Mutating a nanobody against an Ancylobacter DUF2630 protein

The target was a DUF2630 domain-containing protein from Ancylobacter.

Target sequence: MPKDRTMTDNPNLTDLLSELEAALEDHSYALHTARRPSLTLEDRLAIVRASRETWQRLVVARRALDEAVGVVC

Starting nanobody, numbered sequentially along the chain: DVQLQASGGGSVQAGGSLRLSCVASQNISDFSILGWYRQVPGSQRERVALIVGSVGRYAGSVEGRFTISRDNAKNSIYLQMNNLKPEDSAVYYCRAANTGPYWGQGTQVTVSS

A model of the two together, with the target as the first chain:
Amino acid sequence: MPKDRTMTDNPNLTDLLSELEAALEDHSYALHTARRPSLTLEDRLAIVRASRETWQRLVVARRALDEAVGVVC
Amino acid sequence: DVQLQASGGGSVQAGGSLRLSCVASQNISDFSILGWYRQVPGSQRERVALIVGSVGRYAGSVEGRFTISRDNAKNSIYLQMNNLKPEDSAVYYCRAANTGPYWGQGTQVTVSS
């Protein structure tokens, strides 16, 4: 059951935007490290994992914000 | 629950060095991004250095002076801070992240001119 769907019960929008910004920063960092021209296989795998995990965090943050403002996609 | 314990802060004269340590309660190989942030009262917490695998990246203001490293066997990350300046004074926080972030408690660094 989706609790707290009223505007008065939603999480603080400032906190949700801050989480989205933090998730975006982490994802951007992961992608930027992938641009080094001489990465070992181990570093390439670590970067791929970082990219996937930061993308997951970004998706969750985006969805939480959408739900708080009443946007259903 | 992930716990991070930061230590190694203190007071030092400009030009000096400090080494910060951060010990995690679980294998640091479980986290895709490890790093150090710092904060001065009244300001936003800022990124100092991050590491993915063996690849470190640094804020421009600390490039060439600070080195981030990791020791998976000791579940630890480190920040070697050389040629410290008064503007490096801040509370330093370690951070470990996978799908969500975990923060350590801060350790104070004070650099006197």
């Amino acid at each position: 059951m989706p609790k707290d769907r009223t505007m008065t019960d939603n999480p603080n929008l400032t906190d949700l935007l801050s989480e989205l910004e933090a998730a975006l920063e982490d994802h951007s960092y992961a992608l930027h490290t992938a641009r080094r021209p001489s990465l070992t296989l181990e570093d390439r795998l670590a970067i791929v994992r970082a990219s996937r995990e930061t993308w997951q965090r970004l998706v969750v943050a985006r969805r939480a914000l959408d739900e708080a403002v009443g946007v259903v996609c | 629950d992930v716990q991070l314990q930061a230590s190694g802060g203190g007071s030092v004269q400009a030009g000096g060095s400090l080494r910060l340590s951060c010990v995690a309660s679980q294998n640091i190989s479980d986290f895709s991004i490890l790093g150090w942030y710092r904060q001065v009262p009244g300001s936003q917490r800022e990124r100092v250095a991050l590491i993915v695998g063996s690849v470190g990246r640094y804020a421009g203001s600390v490039e060439g002076r600070f080195t981030i490293s990791r020791d998976n066997a000791k579940n630890s990350i480190y920040l070697q801070m050389n040629n410290l300046k008064p503007e490096d004074s801040a509370v330093y926080y370690c951070r470990a992240a996978n799908t969500g972030p975990y923060w350590g408690q801060g350790t104070q660094v004070t650099v006197s001119s």

All structures and binding outcomes here were computed, and none was measured in the lab.

The first variant, F31->V/S54->A/G100->R, was predicted to bind less well than the starting design, which remained the incumbent. F31 in CDR1 and G100 in CDR3 had only grazed the target, while S54 in CDR2 had hydrogen-bonded to target D43 through both backbone and side chain. Alanine lacks that hydroxyl, a plausible cost, but the variant had no reliable pose to confirm it.

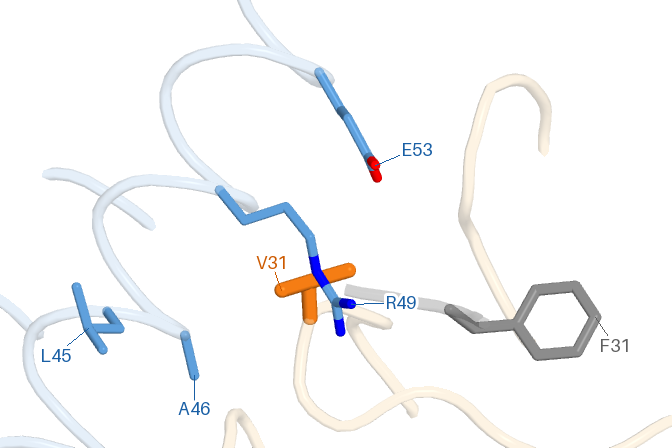
F31->V laid onto the earlier pose near target A46, R49 and E53, with the old side chain gray, the new one orange and target residues blue. In every panel, a dashed line is a polar contact in that particular model; some don't hold up in repeat predictions, and the text doesn't count them.

The G53->P/S54->A variant was expected to bind far less avidly than the incumbent. G53 had lain lightly against target D43 and A46. Proline restricts the backbone where glycine frees it, so it may have distorted CDR2 just as the neighboring hydroxyl was removed. No dependable pose emerged.

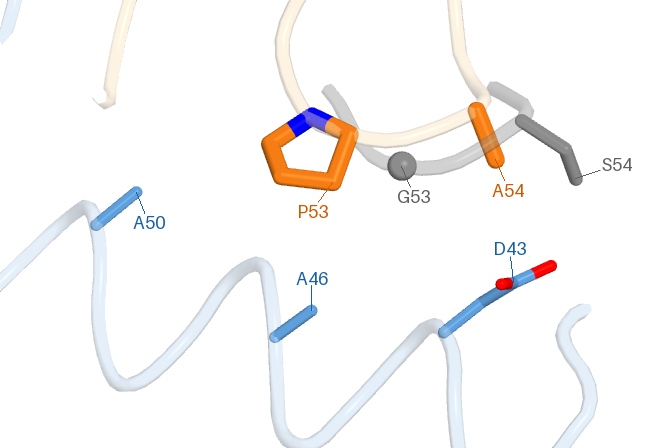
G53->P and S54->A with target D43, A46 and A50.

The predicted effect of G53->T/V55->Y was strongly negative. V55 had packed against target T33, R36 and D43. Both replacements added bulk to CDR2, perhaps more than this surface could accept, though the variant could not be placed with confidence.

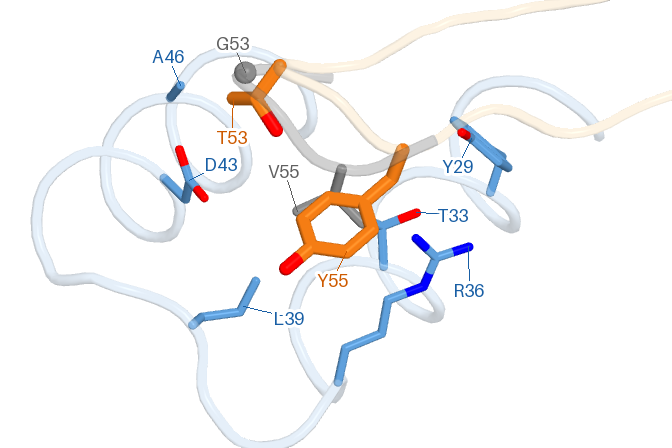
V55->Y and G53->T with target residues including T33, R36 and D43.

Next came G56->Y/R95->F, a large predicted regression that left no trustworthy pose. G56 in CDR2 had brushed target Y29, and R95 in CDR3 had formed a salt bridge with target D26. Phenylalanine cannot pair with a carboxylate, which may have mattered more than relieving the repulsion between R95 and the nearby target R57.

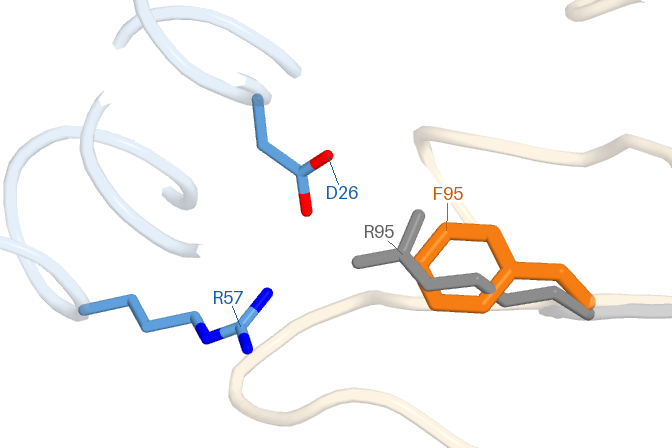
R95->F laid onto the earlier pose, with target D26 and R57.

The modelled outcome of I51->F/T99->Y was a loss. In CDR2, F51 gave up isoleucine's faint contact with target Y29. In CDR3, T99 had packed against target E53, whereas Y99 only skimmed target R57. Binder R47 and V52 picked up some packing, but backbone hydrogen bonds from S29 to target R49 and from L50 to target Y29 disappeared. The aromatics seem to have shifted the interface without gaining a hold themselves.

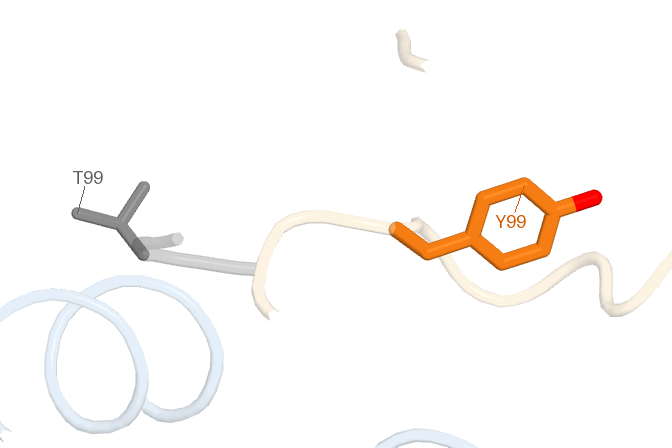
T99->Y with the old binder laid onto the new pose and no target residue close enough to be drawn.

L50->F/V55->A/R95->A was computed to be highly unfavorable. L50 in CDR2 had packed against target Y29, and it grew larger, while the alanines trimmed the side chain facing target T33 and R36 and removed the charge facing target D26. With no credible pose, the cost could not be divided among them.

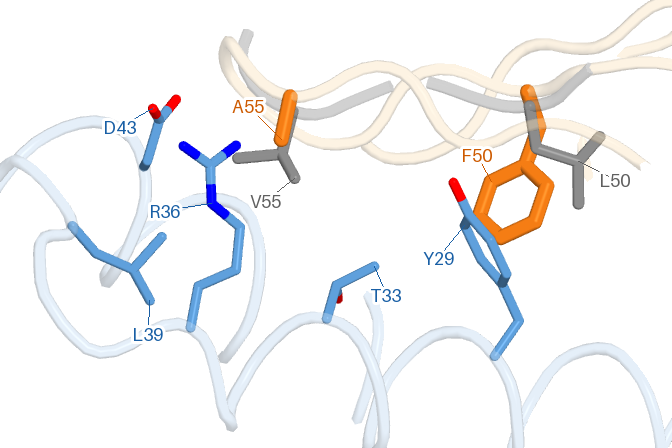
V55->A and L50->F laid onto the earlier pose, with target residues including Y29, T33 and R36.

Consider S32->Y/V55->Y/R57->S, which sharply hurt predicted binding. S32 in CDR1 had sat against target A50 and hydrogen-bonded to target E53, a spot that may suit a small polar residue. Binder R57 in CDR2 had packed against target Y29 and H32, which serine is probably too short to do. Tyrosine again replaced the compact V55, and the pose was uncertain.

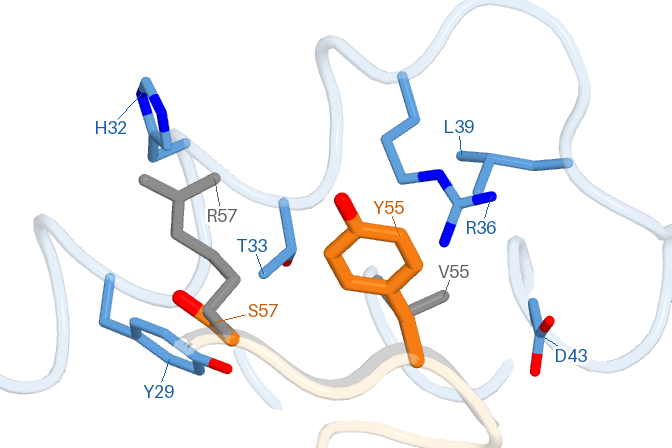
V55->Y and R57->S laid onto the earlier pose, with target residues including Y29, H32 and T33.

The V55->K/G100->R variant was predicted to bind more avidly than the incumbent, and took its place. K55 kept valine's packing against target T33, R36 and D43, reached L39, and hydrogen-bonded to the target backbone at P37 and S38. Lysine suits such a site, since its slender chain can pack while its amine reaches backbone carbonyls. Binder S32 also gained packing on target R49, and V52 on target T33. R100 made no steady contact, although an indirect contribution could not be excluded.

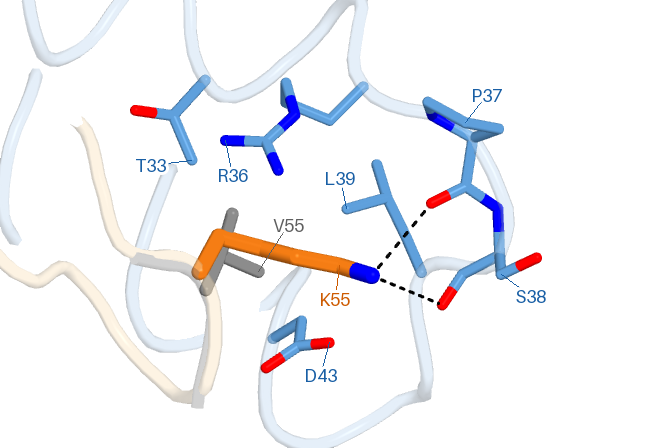
V55->K with target T33, R36, P37, S38, L39 and D43.

With K55 and R100 carried forward, G53->Y/S54->P had a strongly negative predicted effect and gave no reliable pose. Proline has neither serine's hydroxyl nor a backbone NH to offer target D43, and tyrosine put a large ring where glycine had left room beside target A46.

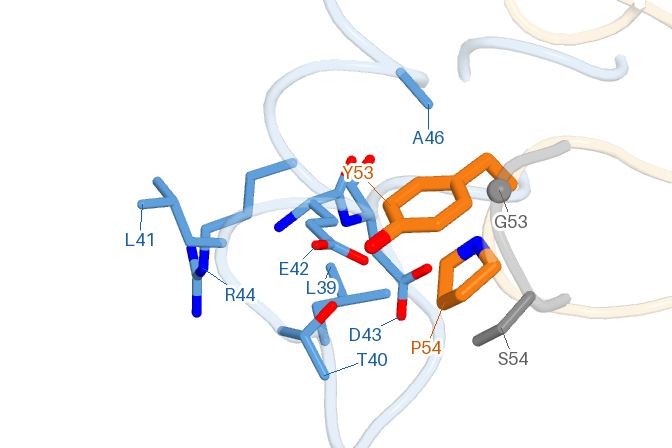
S54->P and G53->Y laid onto the earlier pose, with target residues including D43 and A46.

F31->W/K55->N marked a steep computed regression. Asparagine is too short to reproduce lysine's reach toward target P37 and S38, and more polar than the valine that had also packed here. Tryptophan enlarged a residue that scarcely met target R49. The variant could not be docked convincingly, so either might have been responsible.

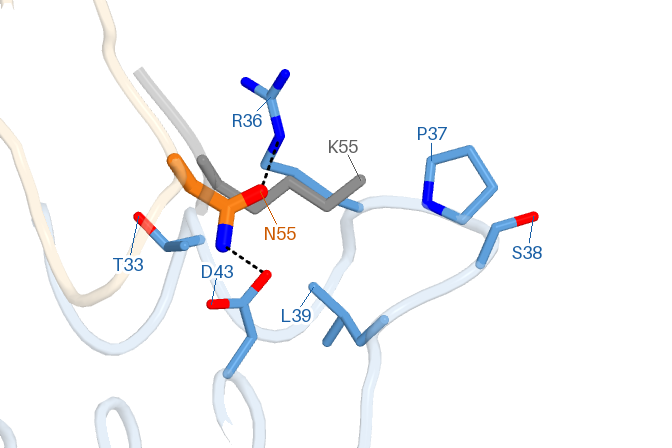
K55->N with target T33, R36, P37, S38, L39 and D43.

For F31->H/I51->E, the predicted outcome was a large loss, with no dependable pose. The contacts did not explain it, since F31 hardly met the target and I51 had no steady contact. These hydrophobic residues may instead support the nanobody's own loops.

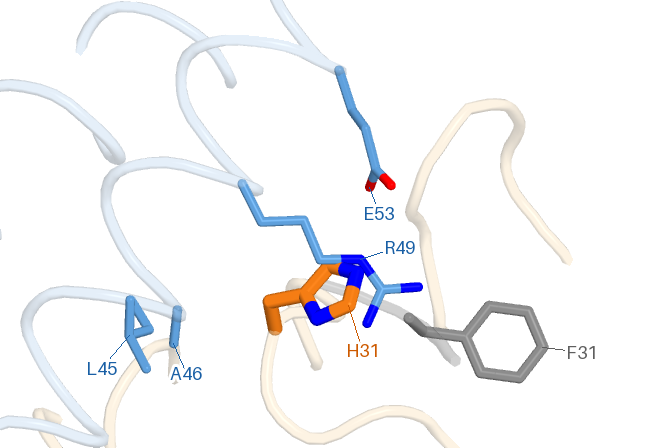
F31->H laid onto the earlier pose, with target L45, A46, R49 and E53.

V52->P/S54->L came out as very unfavorable in the prediction and could not be confidently placed. V52 in CDR2 had packed against target T33, A46 and I47, and proline may have bent the backbone away from this largely hydrophobic patch. Leucine left target D43 without a hydroxyl partner.

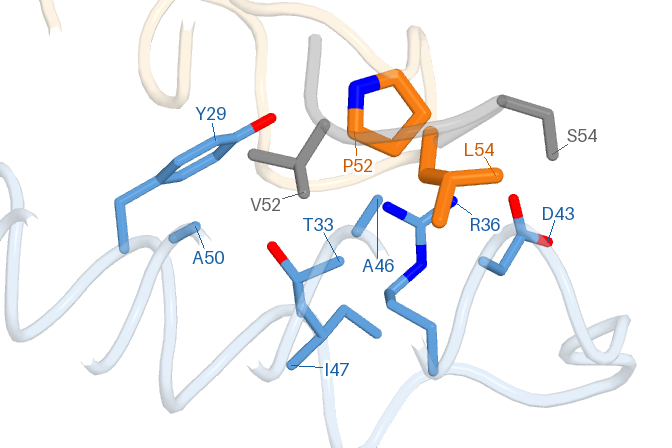
V52->P and S54->L laid onto the earlier pose, with target residues including D43, A46 and I47.

Now take L50->F/A97->P, which badly hurt modelled binding. A97 in CDR3 had only grazed target E53, so proline may have acted through loop shape. Phenylalanine at 50 could in principle stack on target Y29, but neither this variant nor the earlier one carrying it yielded a trustworthy pose.

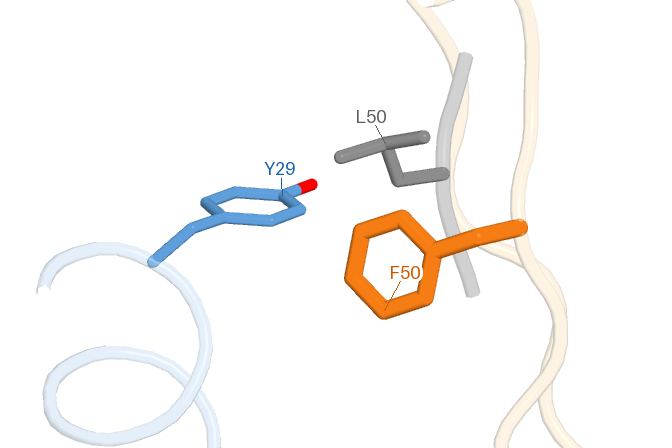
L50->F with target Y29.

The V52->I/K55->V variant was predicted to bind more tightly than the incumbent, and replaced it. I52 kept valine's contacts with target T33, A46 and I47 and extended to Y29, A30 and A50, as if the extra carbon filled a hydrophobic gap. Binder R57 also gained packing on target T33. Returning to V55 surrendered lysine's hydrogen bonds and its contact with target L39, so isoleucine was the likelier source of the gain, though it was not tested alone.

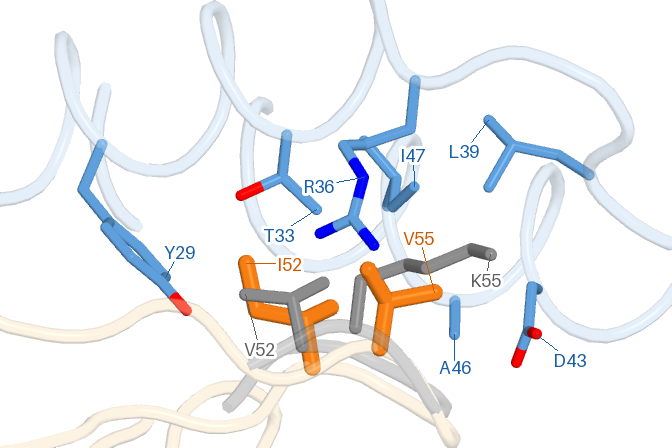
V52->I and K55->V with target residues including Y29, T33, R36, A46 and I47.

On the incumbent now carrying I52 and R100, the predicted effect of F31->D/G53->M was strongly negative, and the pose unresolved. Aspartate might have paired with target R49, but nothing showed that it did. Methionine, like the other replacements for G53, may have cost the loop room or flexibility near target D43 and A46.

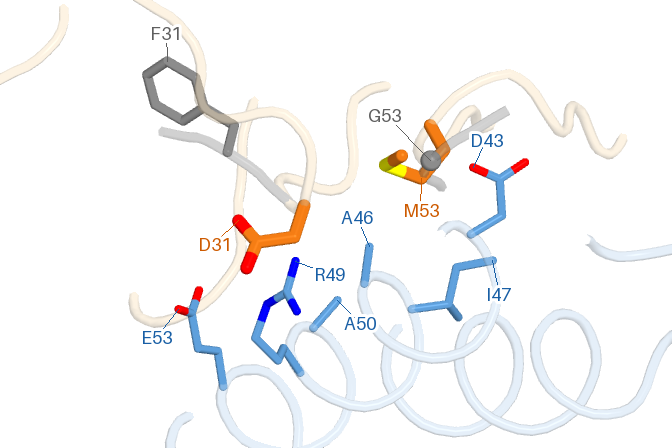
G53->M and F31->D with target residues including D43, A46 and R49.

G56->S/R95->W was a large regression in predicted binding. G56 had by now acquired a backbone hydrogen bond to target R36, which S56 lost. W95 merely brushed target D26 and R57, and the salt bridge was gone. New hydrogen bonds from binder R47 to target A22 and from V55 to target Y29 evidently did not compensate, and binder I52 and R57 both lost their packing on target T33.

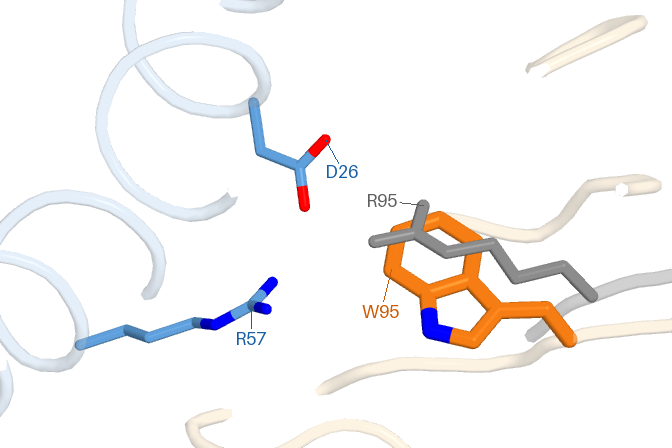
R95->W with target D26 and R57.

The computed outcome of S29->D/S54->T was essentially no change, and the incumbent stayed. D29 in CDR1 kept the backbone hydrogen bond to target R49 without adding a salt bridge. T54 preserved serine's hydrogen bonds to target D43 and added packing, while binder R57 gained a hydrogen bond to target H32. Alongside the losses involving alanine, proline and leucine, this suggested that position 54 needs a small hydroxyl side chain.

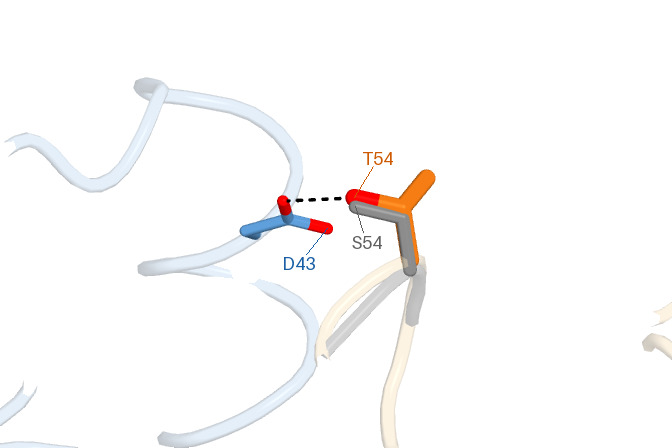
S54->T with target D43.

D30->H/R57->H/P101->R was predicted to be favorable and became the incumbent. H30 in CDR1 kept aspartate's backbone hydrogen bond to target R49. H57 retained packing on target Y29 and T33, added a hydrogen bond to T33, and removed a positive charge from beside target R36. In CDR3, R101 still packed against target R57 as proline had, now with like charges close together, but also reached target A22 and formed a salt bridge with target E19.

Elsewhere, framework R47 gained packing and a hydrogen bond with target Y29, while L50 lost its backbone bond to that residue and I52 lost contact with target T33 and A50. Better charge matching at 57 and 101 plausibly outweighed those losses, but no mutation was isolated.

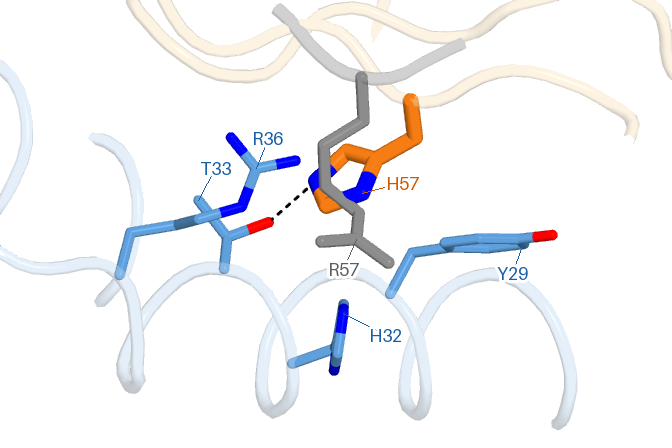
R57->H with target Y29, H32, T33 and R36.

Turning to I33->R/H57->F, the pair greatly weakened predicted binding and left no reliable pose. I33 in CDR1 had packed against target D26 and A50, and arginine, despite its complementary charge, may not have fitted there. Phenylalanine kept a ring at 57 but could not make histidine's hydrogen bond to target T33.

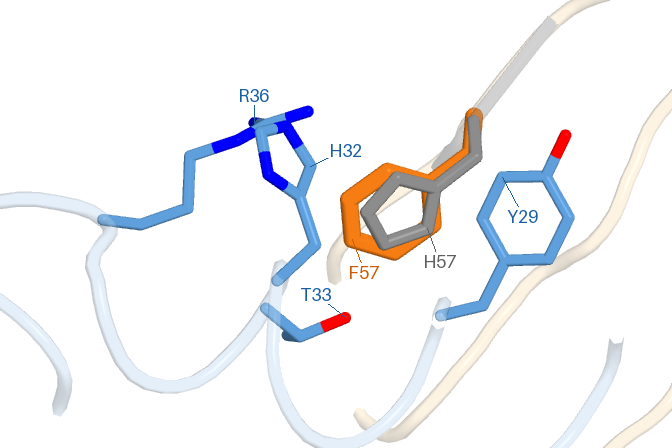
H57->F laid onto the earlier pose, with target Y29, H32, T33 and R36.

The best design overall differed from the start by D30->H/V52->I/R57->H/G100->R/P101->R. It was predicted to bind far better than the starting nanobody, with a confidently modelled interface.

Final sequence: DVQLQASGGGSVQAGGSLRLSCVASQNISHFSILGWYRQVPGSQRERVALIIGSVGHYAGSVEGRFTISRDNAKNSIYLQMNNLKPEDSAVYYCRAANTRRYWGQGTQVTVSS

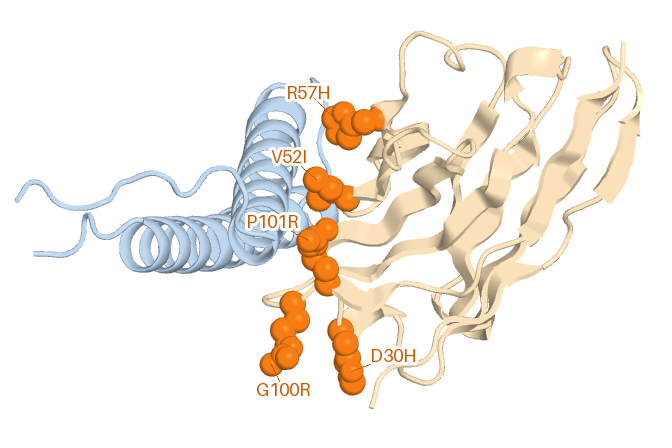
The whole final complex, with the target pale blue, the binder pale orange and side chains that differ from the start as orange spheres.

For this mostly helical site, the predictions favored a closely fitted CDR2: leucine at 50 against target Y29, isoleucine at 52 against target Y29, A30 and I47, and serine or threonine at 54 for target D43. Position 55 accepted valine or lysine beside target T33 and R36, and 57 did best as a histidine able to pack on target Y29 and hydrogen-bond to T33. Around this center, they favored arginines at 47, 95 and 101 facing target E25, D26 and E19. CDR1 contributed backbone bonds from 29 and 30 to target R49, a small polar S32 for target E53, and hydrophobic packing from I33.

The predictions argued against replacing the glycines at 53 and 56, disturbing F31 or I51, removing the hydroxyl at 54 or the charge at 95, and introducing prolines or bulky aromatics into the loops. Because every variant combined mutations, these preferences remain inferences, firmest where several substitutions at one position agreed.